# Mutating a minibinder against an archaeal Roadblock/LAMTOR2 protein

The binder covered a mostly helical surface, bordered by a loop and the end of a strand, on a Roadblock/LAMTOR2 domain-containing protein from Archaea. Every structure and outcome described here was computed, and none was measured.

Target sequence: MSSRKSTKVALEEILLELEKSDPDIEASALVRRDGLIMAAALPEGIDKTLVAAMTAAVLNIGSRALEELKRGSLKELLVRGENGLICIMRATSDSVLSTIVRSEANIGLVLVEMRKAVQKISQILT

Starting 91-residue binder: SSDEEIDELIAGLSPEDREKAEELLRLARELKRVRKDEKASAEVIREIARLVAENKNHELYRIVVIAIKDDPDLQIRFNVSLIDEIIAENQ

Folding the sequences together gives this model.
Amino acid sequence: MSSRKSTKVALEEILLELEKSDPDIEASALVRRDGLIMAAALPEGIDKTLVAAMTAAVLNIGSRALEELKRGSLKELLVRGENGLICIMRATSDSVLSTIVRSEANIGLVLVEMRKAVQKISQILT
Amino acid sequence: SSDEEIDELIAGLSPEDREKAEELLRLARELKRVRKDEKASAEVIREIARLVAENKNHELYRIVVIAIKDDPDLQIRFNVSLIDEIIAENQ
């Protein structure tokens, strides 16, 4: 369907806009819960399949932990390392926005920009 | 349907990548058959992950994801195994 190509392009544009809005956001991808990438804006050298697999694995373990502990559905997940962060935010019932973020980032501002992007993504996908 | 989606992905592959996709689908069927046998399923998952990681073709990854999408536990096990294989390939 031609709308599928148009949808992918629209989603990619949202990811590029997100990365422009905050230069501390180095990469972003919209990923289905099962690991299927729906759209990506990744720098050269980043393995798309690795990003997909890592996002899916982290998301599913986090979601299962919340469910087991009766803490509801996952909204956000932050993985903070010594040299940066991975931020994952629910976009739709079965997809998430995943970003790779510099350690110097203002996380509050990153999350604000991610919420704006997720809202636009949700409007396209629903 | 999953079968239609897989058929479309396979149609876009080179003949050699199509052969690899067919092997991955055979392994995915085997995985579903032995999914309750922890040792056998782990061995099949590792073989699937190794093939995907070796071939560095994202379309092969997509085919596997679609083939097992109805089984969340297999999805998690596959993605974790694949991470390990890709990291090993990069070293």

The target's helical face offered small and nonpolar side chains (L50, A52, A53, M54, A56, A57), flanked by polar K48, T49, N60 and R64. Beside it lay R32 and the loop residues D34 to I37. The binder met this surface with its fourth and fifth helices. Each variant carried one binder mutation and was compared with the template, the best design up to that point.

## H to L at position 58

Changing H to L at position 58 sharply reduced predicted binding. In helix 4, the histidine had rested against target K48 and T49 and hydrogen-bonded to T49. Leucine's side chain cannot make that bond, and the variant had no reliable pose.

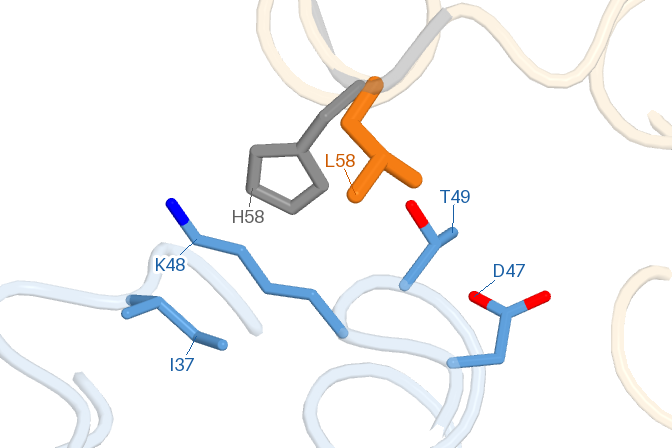
H to L at position 58, overlaid on the template's pose, with the old side chain gray, the new one orange and target I37, D47, K48 and T49 blue. Here and below, any dashes link polar atoms that lie close in one sampled model; the description keeps to bonds found in a majority of the models.

## Y to F at position 61

The modelled interface deteriorated with Y to F at position 61. This helix 4 tyrosine had touched target G35, T49 and A52 and hydrogen-bonded to the G35 backbone. Phenylalanine lacks only the hydroxyl, so the uncertain placement that followed suggested this group helped locate the binder.

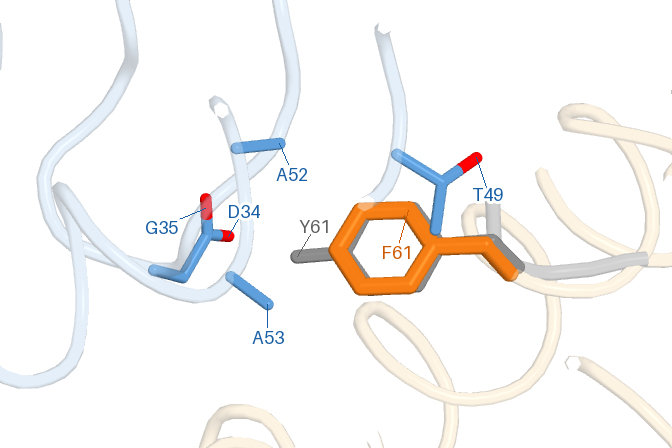
Y to F at position 61, near target D34, G35, T49, A52 and A53.

## Q to V at position 75

Q to V at position 75 improved predicted binding. Glutamine in helix 5 had only grazed target D34, whereas valine packed against it. A compact, less flexible side chain may have fitted the loop better. This variant became the template.

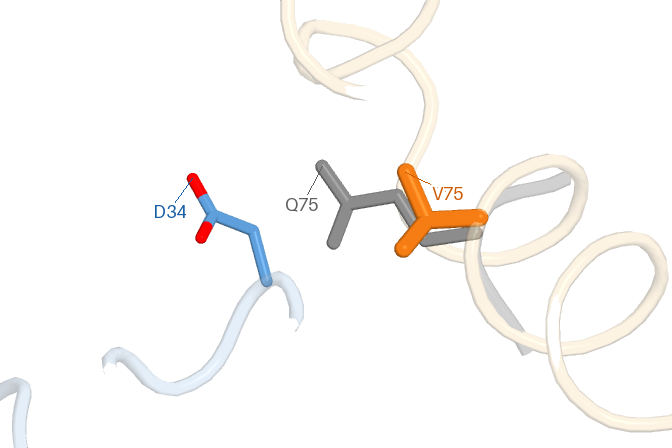
Q to V at position 75, beside target D34.

## H to N at position 58

With H to N at position 58, the modelled interface deteriorated badly. Asparagine can form hydrogen bonds, but no dependable pose replaced histidine's contacts with target K48 and T49. Polarity alone seemed insufficient.

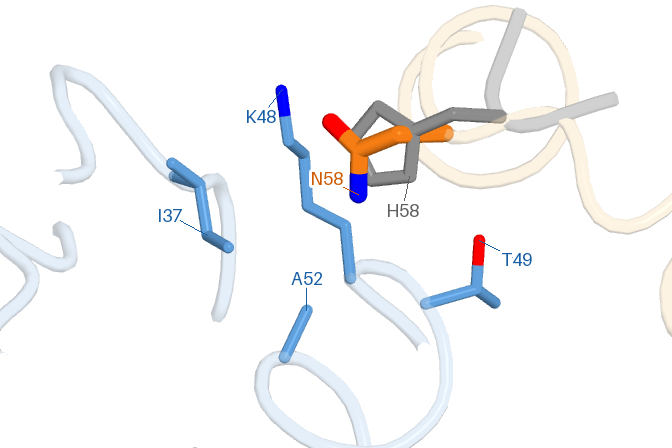
H to N at position 58, with target I37, K48, T49 and A52.

## I to E at position 83

Predicted binding was greatly reduced by I to E at position 83. The helix 5 isoleucine had sat on target L50, A53 and M54. Burying a carboxylate on that nonpolar patch would be costly, which probably explained why the binder could no longer be placed with confidence.

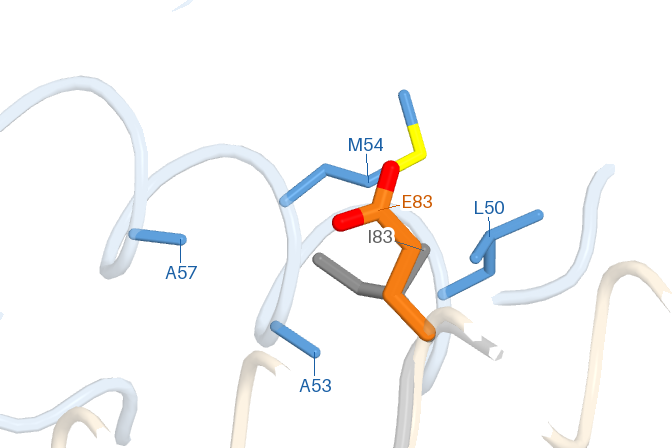
I to E at position 83, overlaid on the template's pose, with target L50, A53, M54 and A57.

## K to R at position 69

The modelled interface improved with K to R at position 69, in a binder loop. Both residues placed a positive charge near target R32, so the contacts did not explain the gain. R69 joined V75 in the template.

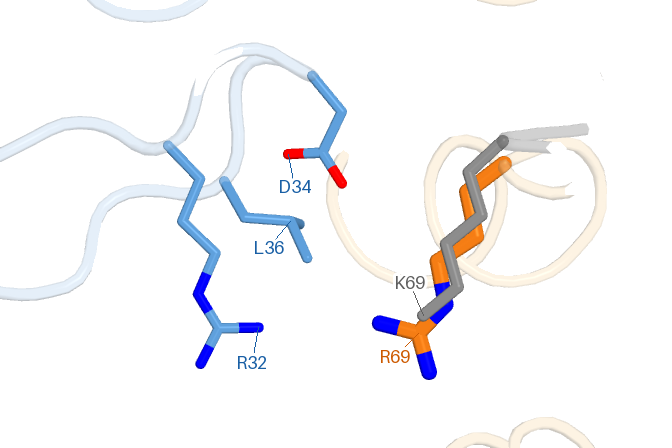
K to R at position 69, near target R32, D34 and L36.

## H to Q at position 58

H to Q at position 58 reduced predicted binding by a wide margin. Glutamine kept the hydrogen bond to target T49 and the contact with K48, but no longer packed on T49. Histidine's ring therefore appeared to matter along with its polarity.

Elsewhere, binder V75 left target D34, and a hydrogen bond that binder N79 made to the D34 backbone in the template was lost. New contacts, from binder D73 (a salt bridge) and I76 to target R64 and from binder L82 to target A53, did not compensate.

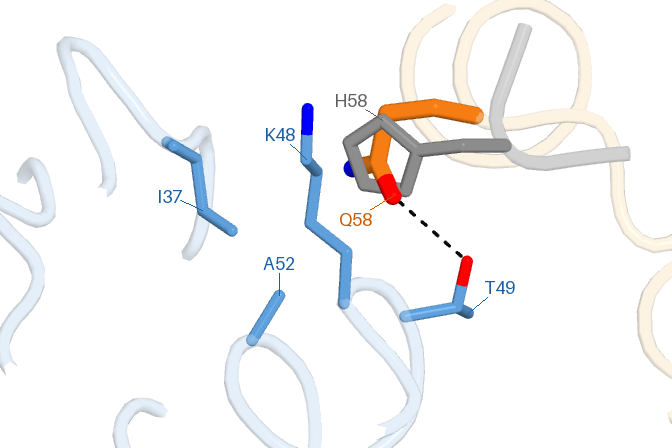
H to Q at position 58, with target I37, K48, T49 and A52.

## N to A at position 79

After N to A at position 79, in helix 5, the modelled interface deteriorated. Alanine still touched target A53 and added A57, but gave up the hydrogen bond to the D34 backbone. Binder V65 and V75 also lost contact with D34. This looser hold on the loop may have outweighed new salt bridges from binder R69 to target D34 and binder D73 to target R64.

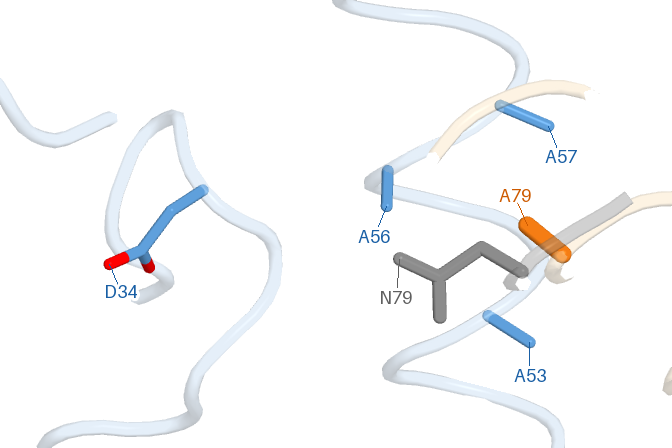
N to A at position 79, among target D34, A53, A56 and A57.

## N to L at position 79

Predicted binding was essentially unchanged by N to L at position 79. Leucine also gave up the backbone hydrogen bond, but spread across target A53, A56 and A57. The same salt bridges appeared, binder I76 reached target R64, and binder V75 left target D34. Broader nonpolar packing plausibly offset the lost bond where alanine was too small to do so. The template kept N79.

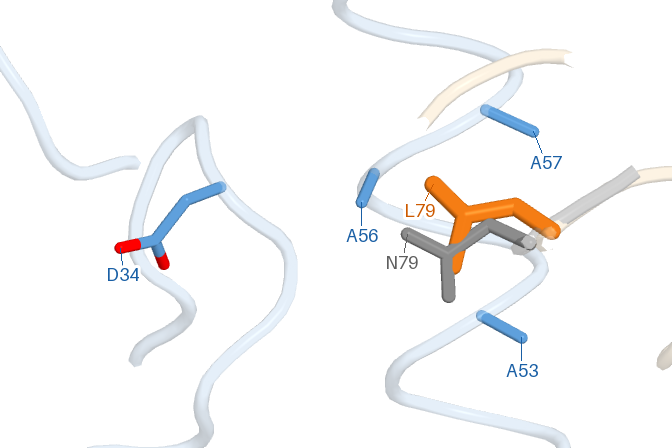
N to L at position 79, among target D34, A53, A56 and A57.

## Y to M at position 61

Y to M at position 61 made the modelled interface deteriorate severely. Methionine preserved the contacts with target G35, T49 and A52 and added A53, while binder L82 reached target T49. The extra packing apparently could not replace a rigid ring and its hydrogen bond to G35.

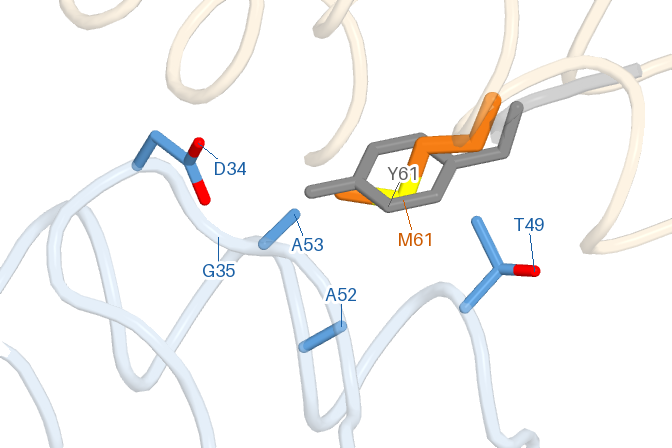
Y to M at position 61, near target D34, G35, T49, A52 and A53.

## Y to L at position 61

A large reduction in predicted binding followed Y to L at position 61, and no trustworthy pose emerged. Like methionine, leucine lacked both the ring and the hydroxyl that could bond to target G35. Phenylalanine's smaller penalty suggested that the ring had value of its own.

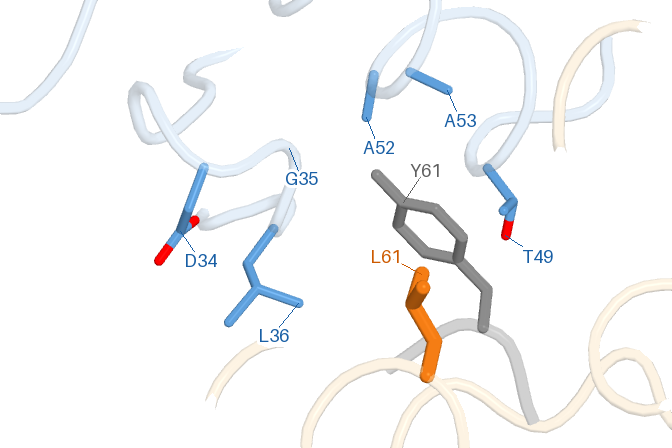
Y to L at position 61, with target D34, G35, L36, T49, A52 and A53.

## I to R at position 86

I to R at position 86 reduced predicted binding. Arginine retained this helix 5 position's contacts with target T49 and L50 and formed a salt bridge to D47, while binder D73 paired with target R64. The contacts gave no clear reason for the loss, though exposed salt bridges often add little and isoleucine may have covered L50 better.

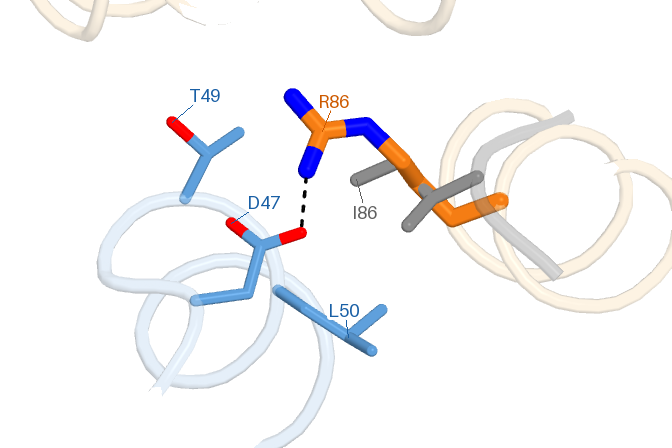
I to R at position 86, beside target D47, T49 and L50.

## V to K at position 65

The modelled interface deteriorated drastically with V to K at position 65. Valine in helix 4 had nestled against target D34 and L36. Although lysine could in principle pair with D34, the binder's position became uncertain, perhaps because a long, charged side chain did not fit there.

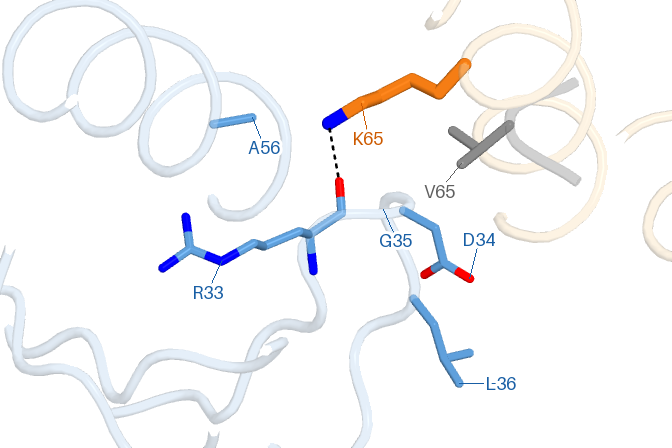
V to K at position 65, with target R33, D34, G35, L36 and A56.

## V to Q at position 75

Reverting V to Q at position 75, now with R69 present, reduced predicted binding. Glutamine did pack on target D34 this time, and binder R69 formed a salt bridge to it, but binder N79 lost its bond to the D34 backbone. Valine's advantage may thus have lain in how it seated the neighbouring residues, beyond simply touching D34.

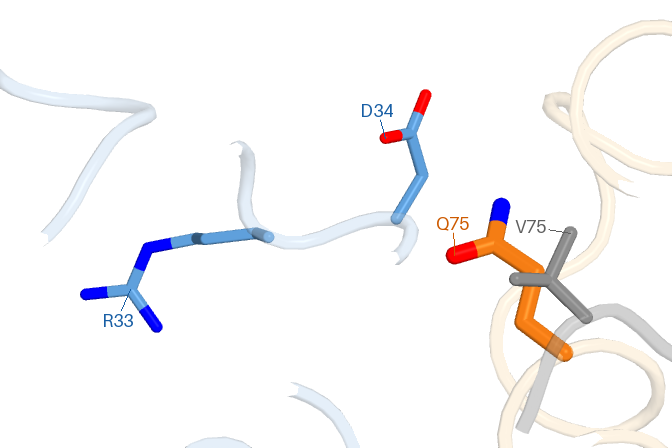
V to Q at position 75, beside target R33 and D34.

## H to L at position 58, with V75 and R69

On this template, H to L at position 58 again greatly reduced predicted binding and gave no reliable pose. V75 and R69 evidently could not make up for losing histidine's hold on target K48 and T49.

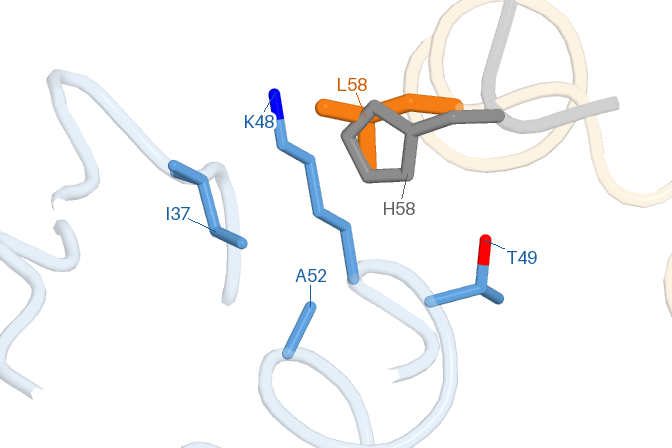
H to L at position 58, with target I37, K48, T49 and A52.

## V to I at position 80

V to I at position 80 left the modelled interface much as it was. Both side chains only brushed target A57 from helix 5, so the extra carbon seemed to have little to engage. V80 stayed.

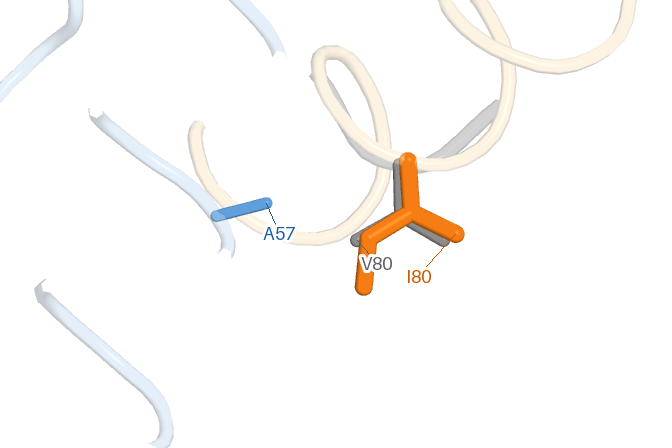
V to I at position 80, near target A57.

## I to N at position 76

Predicted binding improved with I to N at position 76, and the mutation was kept. Both residues lay against target N60 from helix 5. An amide may have suited this polar edge better than a hydrocarbon, but no new hydrogen bond was seen to support that reading.

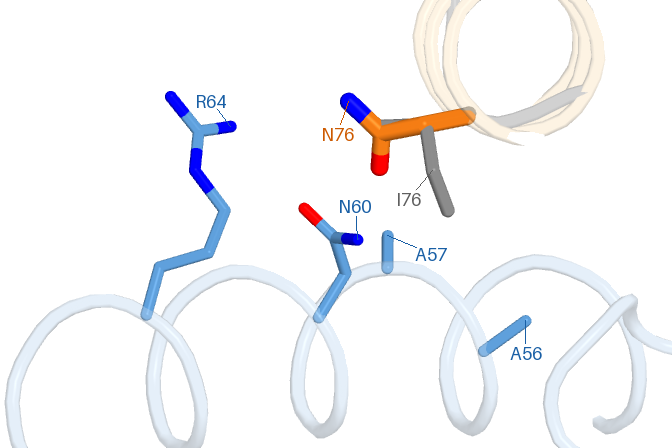
I to N at position 76, with target A56, A57, N60 and R64.

## The final design

The best design combined Q to V at position 75, K to R at position 69 and I to N at position 76. Its predicted binding was greatly improved over the start, and its interface was modelled with confidence.

Final sequence: SSDEEIDELIAGLSPEDREKAEELLRLARELKRVRKDEKASAEVIREIARLVAENKNHELYRIVVIAIRDDPDLVNRFNVSLIDEIIAENQ

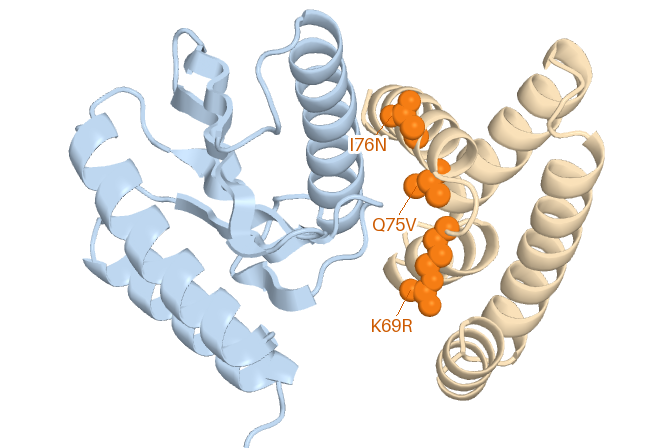
The final complex, with the target pale blue, the binder pale orange and the side chains that differed from the start as orange spheres.

## What this target wants from a binder

The predictions favored two polar, ring-bearing anchors on the binder: H58 against target K48 and T49, and Y61 bonded to the target G35 backbone. Every replacement tried at either position reduced predicted binding.

They also favored branched nonpolar side chains: binder I83 on target L50, A53 and M54, binder I86 on target T49 and L50, and binder V65 and V75 against the target's D34 loop. Position 79 accepted either asparagine's backbone bond or leucine's broader packing. At the edges, arginine was preferred to lysine at position 69 and asparagine to isoleucine at position 76, while position 80 took valine or isoleucine about equally.

The predictions argued against the charges tried at positions 65, 83 and 86, and against shrinking position 79 to alanine. Extra salt bridges were a poor guide, since no variant that gained one to target D34, D47 or R64 improved on its template.